The target was a nuclear transport factor 2 family protein from a Chloroflexota bacterium.

Target sequence: MSADDRLEIMEMVARYAYAWDEKNAQAYAACFTEEAELEVYTRGREAPAISERGRDAIESWARRSHSGEIEGMRPPDPLERTRHAPGGVVFDALEGDTAQTRAMLFETRVAGGRSTAVPQISGVYTDEWRRTPDGWRLSRRVLHMDRQ

Starting minibinder sequence: FEGVENMTKKELWDLLTEMEDSGEYSDSDIMPVYLAYMKANPLSPLRGVKDPEKLQKLIEELFFQYLANNSV

A model of the two together, with the target as the first chain:
């Protein structure tokens, strides 16, 4: 187990954030294993607000989210910019071909027509990783949002 | 919020955005405004639902997805 494995996982944490903020659904989904799970929870709820399983479903969800094709969600704002800024990665386990990590998430948004960034997400990623032939990929990501 | 039933779709969306951006409101404060928004913009899954309890549950599920704001 080497520092290279830790650095690769840390880079993938950053690549995930850029892929989403750049609205690149294919690059976003490529951060995951084929059978990966993605869940988002708000504080105090047992049921996830978002739950997607499999790379193809994750790519479809990301594409629909970016294009505004999900009913009841925020209308598209083509001038908006978001920045997912994950904090330092803690390796709770790194053994063989698997890893478990935590990372803090802060996300900001600059709405179209505004100059000031506002905080949008405070939360924690709890992640499971697997070494694949293409490198380390997320097998499970859970975002716990701090909002209540 | 008083007067939400008299607001346009755009006014309700702008209010939701301002409430979220301010950070001053809890999820329970925001939910009634989201409910008014959904009534002003009846989505396909909601239009056919006649049972008030079923309708409320569906809107609440959509509300929590909205709170996640496609954030991942």

All structures and binding effects here came from computation, not measurement.

## Candidate 1

With the binder replacements W13M, I30W, L43T and L67W, predicted affinity decreased sharply. Binder W13, in helix 1, had rested against target M73, R74 and P75, L43 against target E71, and L67 against target R147. Two new tryptophans near that arginine may have crowded it, but the complex was modelled too uncertainly to tell.

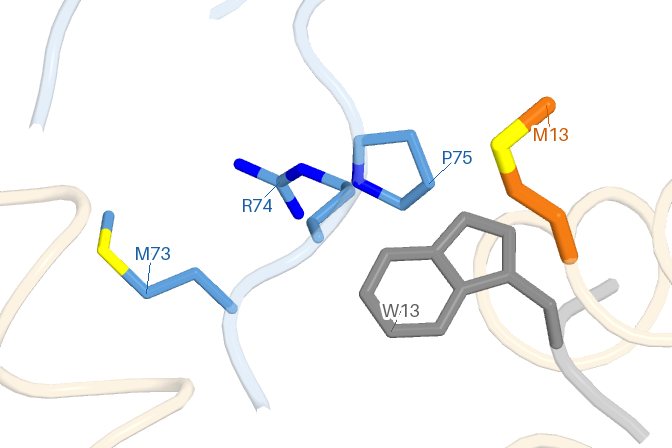
W13M beside target M73, R74 and P75, with the old side chain gray, the new one orange and target residues blue. The close-ups each come from a single predicted structure, whose polar contacts are dashed; only those that persist from model to model count as bonds in the text.

## Candidate 2

E18P, D27Y, S44N and L67M made a much poorer predicted binder. In helix 2, Y27 kept the backbone hydrogen bond to target Q148 but lost aspartate's salt bridge to target R147. Binder N44 and M67 lost their contacts with target E71 and R147, respectively. Proline may also have disrupted helix 1.

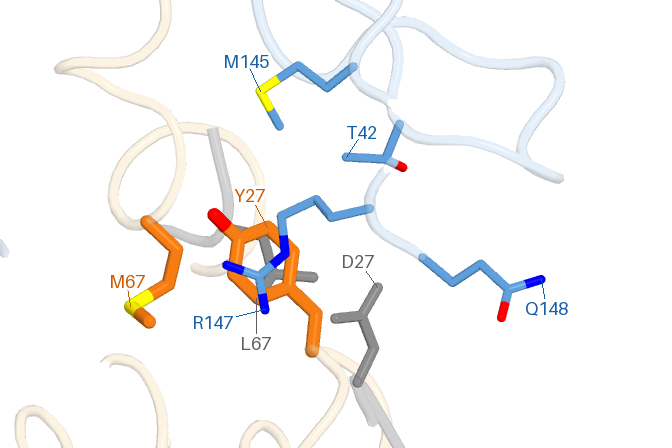
D27Y and L67M with target T42, M145, R147 and Q148.

## Candidate 3

The candidate carrying W13F, F64Y, N69H and S71A outperformed the starting design in silico and became the parent sequence. In helix 3, Y64 touched target T42 and A49 as well as R45. In the binder's tail, H69 traded a hydrogen bond to target R74 for packing against M73 and R74, while A71 met target M145 instead of I121. Broader packing may have outweighed position 13's lost contact with target M73, though no replacement was tested alone.

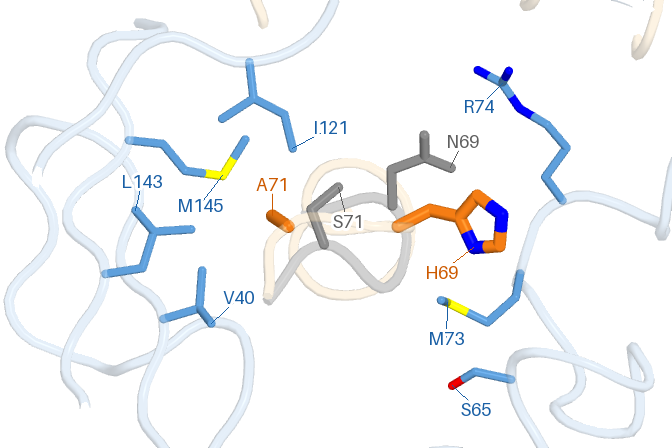
S71A and N69H with target M73, R74, I121 and M145.

## Candidate 4

F13W, Y64R, L67F and A68S were predicted to diminish binding greatly. Binder R64 brought a positive charge close to target R45, and S68 set a polar group against nonpolar target I50, both plausibly unfavorable. Helix 2 also lost hydrogen bonds to the target backbone at G72 and Q148.

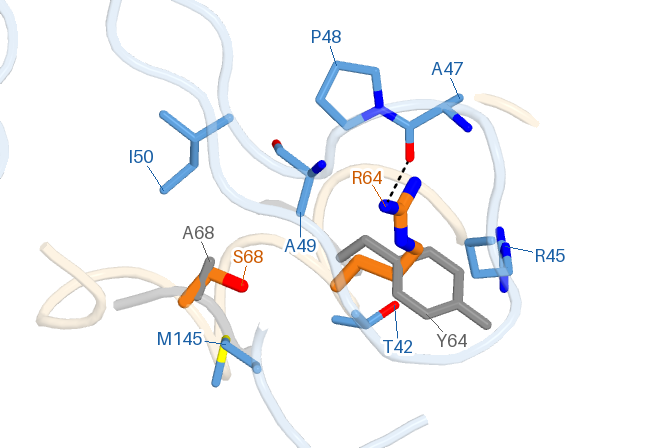
Y64R and A68S with target R45, A47, A49 and I50.

## Candidate 5

Combining M7Y, F13Y, Y64F and A71S gave a far poorer predicted binder. Binder F64 kept target R45 but lost T42 and A49, while S71 placed a hydroxyl by hydrophobic target I121 and M145. Either could have contributed; contacts at binder positions 7 and 13 were unchanged.

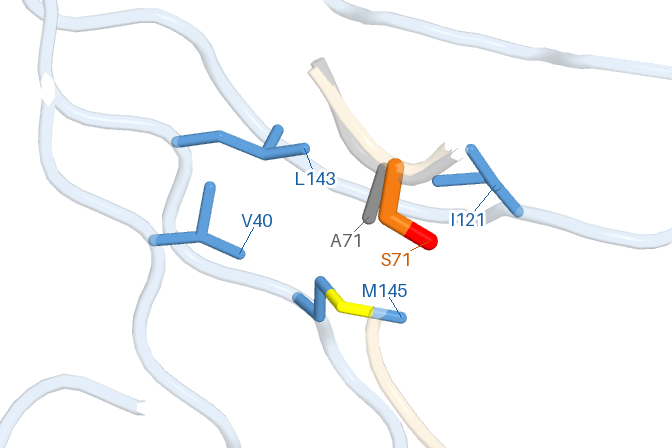
A71S among target V40, I121, L143 and M145.

## Candidate 6

Predicted affinity decreased with M38F, Q65M and N70G. Binder G70 retained the backbone hydrogen bond to target H84 but lost the side-chain bond to target W20, and glycine may have loosened the tail. Binder F38 still lay against target G72, and M65's added packing with target I70 and M73 did not rescue the set.

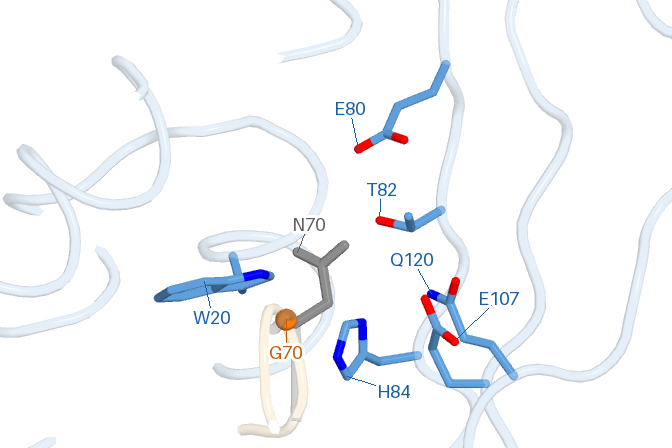
N70G with target W20, E80, T82 and H84.

## Candidate 7

Y37I, L43D, S44Y and E60K underperformed the parent sequence in silico. None of these positions made substantial target contact before or after, so the cause was unclear. Binder D43 put an acid near target E71, and farther away, binder H69 lost target R74 and binder N70 lost target W20.

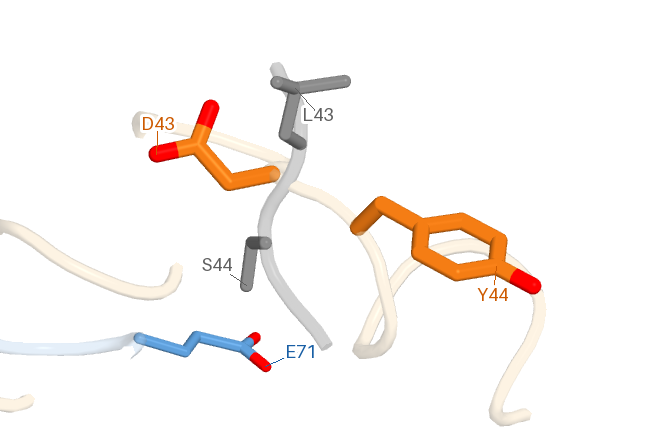
S44Y and L43D near target E71.

## Candidate 8

After E11Q, P45F and Q65M, predicted affinity decreased steeply. Binder M65 gained packing with target M73, but F45 only grazed target E71, where the loop proline had rested. Binder D27 also lost its packing and backbone hydrogen bond with target Q148, suggesting a shift that reached well beyond the replaced residues.

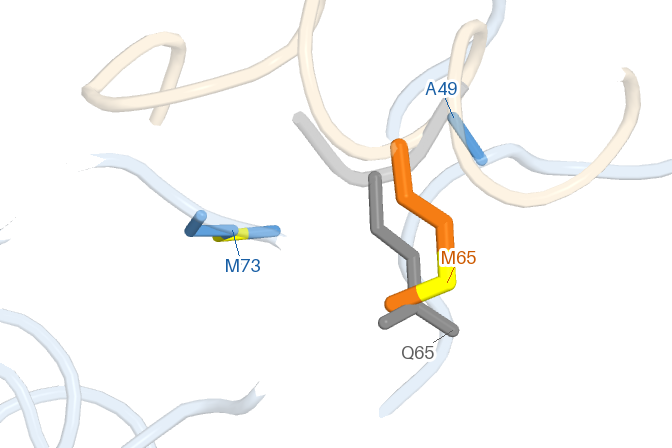
Q65M with target A49 and M73.

## Candidate 9

S26G, D27N, P45E and Q65D yielded a poorer predicted binder. Binder N27 preserved the contacts with target Q148 but offered target R147 a hydrogen bond in place of a salt bridge. That suggested a role for the charge itself, although binder E45, near the like-charged target E71, could also have contributed.

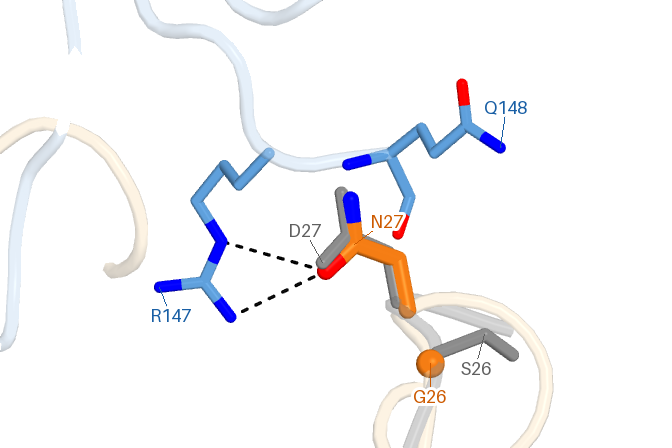
D27N and S26G beside target R147 and Q148.

## Candidate 10

D27H, L62D, Y64F and A71Y were predicted to diminish binding severely. Binder position 27 again lost its salt bridge. Binder Y71 reached target Q120, I121 and M145 and hydrogen-bonded to R147, yet binder Y34 and M38 both let go of target G72. Fitting a large ring into the tail may have displaced helix 2.

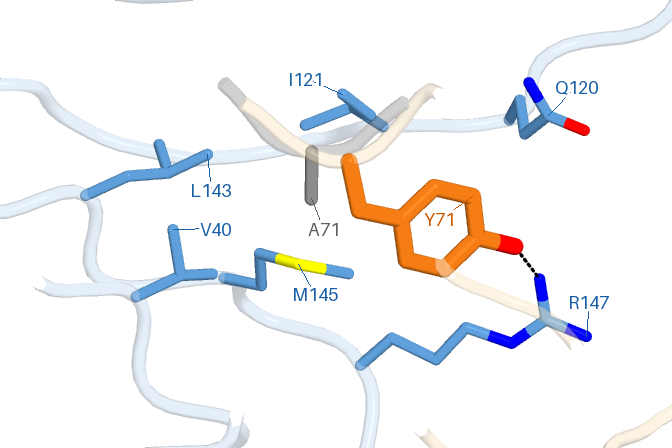
A71Y with target Q120, I121, M145 and R147.

## Candidate 11

The set M38F, Y64F, Q65I and H69N underperformed by a wide margin in silico. It reversed two replacements carried from candidate 3, including the histidine that had lain against target M73 and R74. No reliable binding arrangement emerged, so the new contacts could not be assessed.

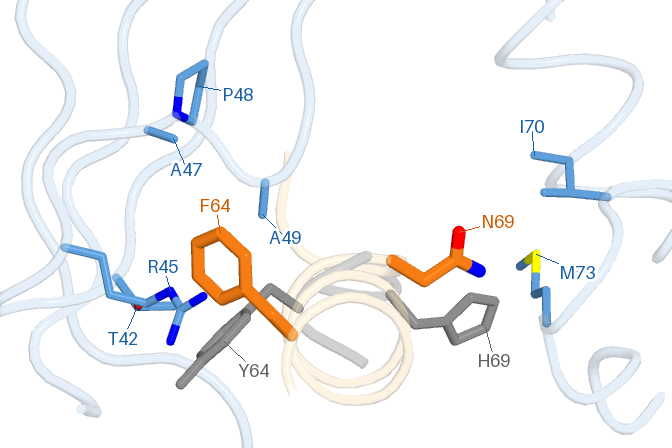
Y64F and H69N with target T42, R45, A49 and M73.

## Candidate 12

With L43P, P45F and Q65M, predicted affinity decreased. Both new loop residues sat against target E71, and binder M65 met target I70 and M73. However, binder D27 lost its backbone bond to target Q148, as in candidate 8, and binder F13 lost target R74. Those losses may have outweighed the local gains.

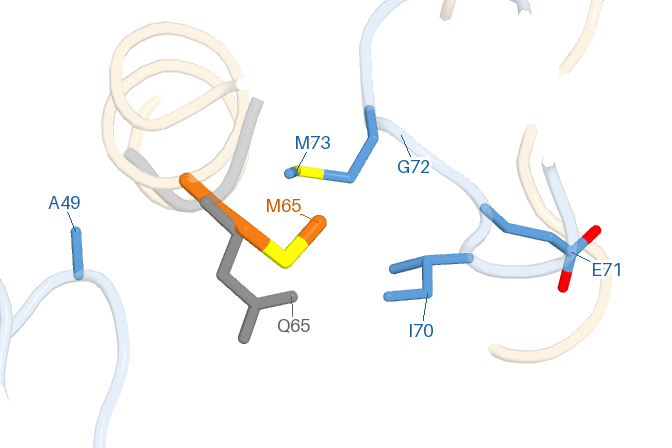
Q65M with target A49, I70, E71 and M73.

## Candidate 13

K9L, F13Y, L43P and P45F left predicted affinity essentially unchanged, and the parent sequence was kept. Binder L9 reached target G72 and P75, Y13 hydrogen-bonded to the target G72 backbone, and P43 and F45 met target E71. Binder Y34 and M38 lost target G72, so gains and losses may have cancelled.

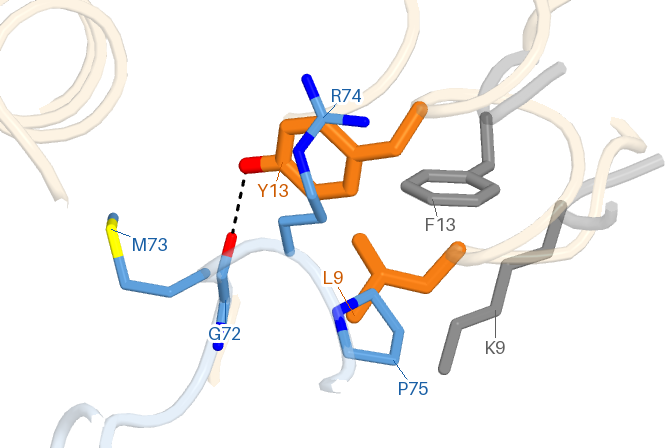
F13Y and K9L beside target G72, M73, R74 and P75.

## Candidate 14

K9E, A40K and L43P were predicted to boost binding, and this candidate became the parent sequence. Binder P43 settled against target E71, which leucine had only brushed, while binder P45 gave up that contact. Binder F13 gained target G72 and M73, and binder D27 added packing with target R147. Proline may have favorably constrained the loop, but candidates 12 and 13 had carried it without improving. Binder E9 and K40, despite little or no contact, could also have mattered.

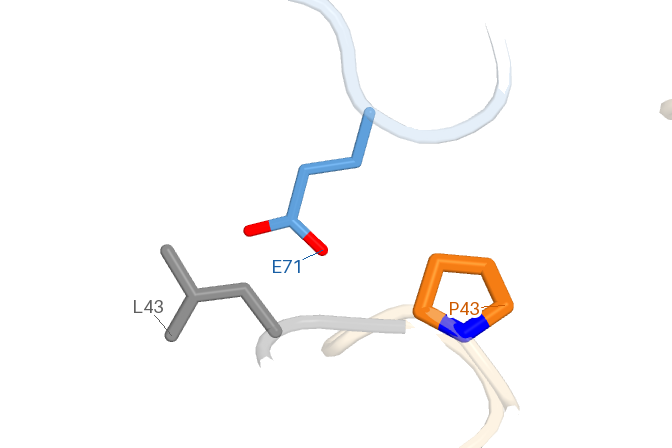
L43P near target E71, with the old binder laid onto the new pose.

## Candidate 15

F13W, Y66W and N70R produced a much poorer predicted binder. Binder R70 formed a salt bridge with target E80 but sat close to target R74 and R109, probably incurring repulsion. Binder W66 gained target R74, whereas binder W13 retained only target P75. Binder E20's salt bridge to target R147 and D27's backbone bond to target Q148 also disappeared.

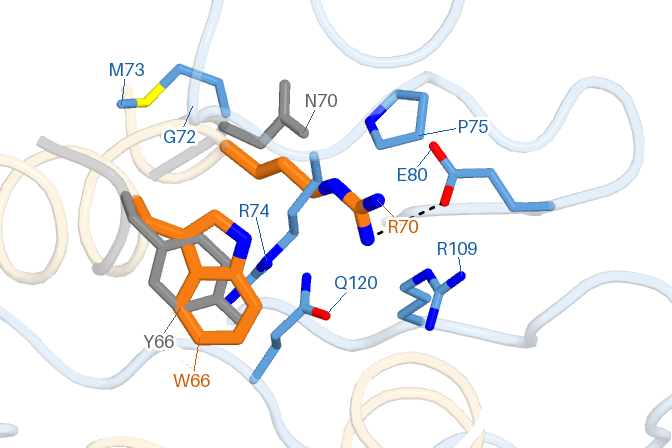
N70R and Y66W with target M73, R74, E80 and R109.

## Candidate 16

The candidate with F13M, R47Y and Y66F roughly matched the parent sequence in silico and was not adopted. Binder M13 kept target M73 and R74 but lost G72 and P75, while binder F66 added target R74, perhaps compensating. Binder position 47 still made no lasting contact.

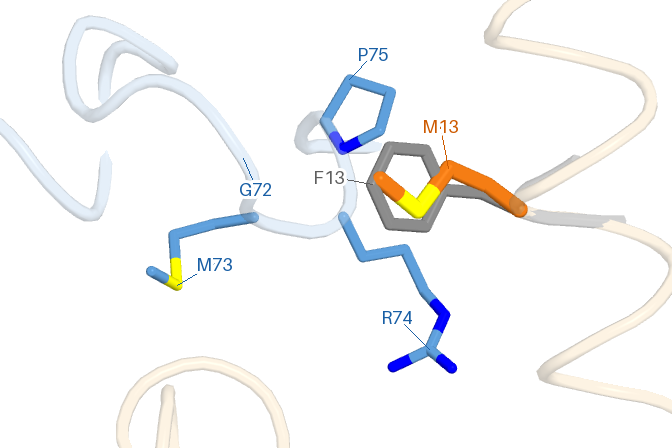
F13M beside target G72, M73, R74 and P75.

## What the predictions favored

Candidate 14 was the best overall and a far better predicted binder than the start. Its interface was confidently modelled, and it carried K9E, W13F, A40K, L43P, F64Y, N69H and S71A.

Final sequence: FEGVENMTEKELFDLLTEMEDSGEYSDSDIMPVYLAYMKKNPPSPLRGVKDPEKLQKLIEELFYQYLAHNAV

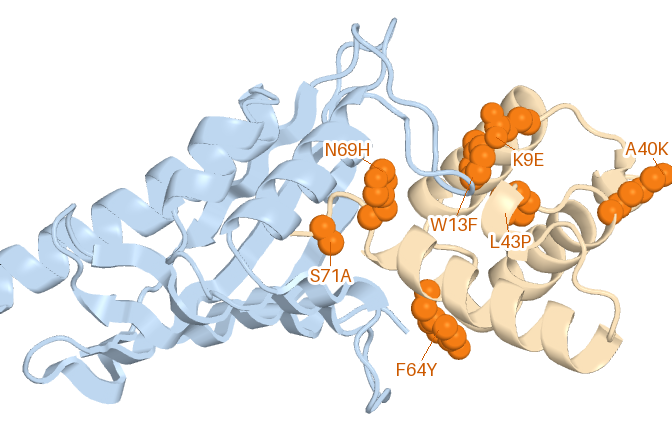
The final complex, with the target pale blue, the binder pale orange and side chains differing from the start as orange spheres.

Because replacements always came in groups, individual preferences remained inferences. The predictions favored acids facing the target's arginines: binder E20 and D27 at R147, and binder D21 at R109. Every candidate that replaced D27 or lost its backbone bond to target Q148 underperformed.

The target loop from E71 to P75 was covered by largely nonpolar binder side chains: F13, M38, P43, L62 and Y66, joined by H69 and a hydrogen bond from Y34. Tyrosine or methionine at position 13 was tolerated in some combinations. At binder position 64, beside target R45, the predictions favored tyrosine.

In the binder's tail, small nonpolar residues suited the target's hydrophobic strands, with A68 against target V40 and I50, and A71 against target I121 and M145. The backbone of binder N70 bonded to target H84. Binder V72, never varied, nestled among target W20, Y28 and W61, with backbone bonds to target Y16 and Y125.

The predictions disfavored sets placing arginine at binder position 64 or 70, near target arginines, or acids at 43 or 45, near target E71. They also disfavored those with serine at 68 or 71, a bulky ring at 71, or methionine at 65, even when these added contacts.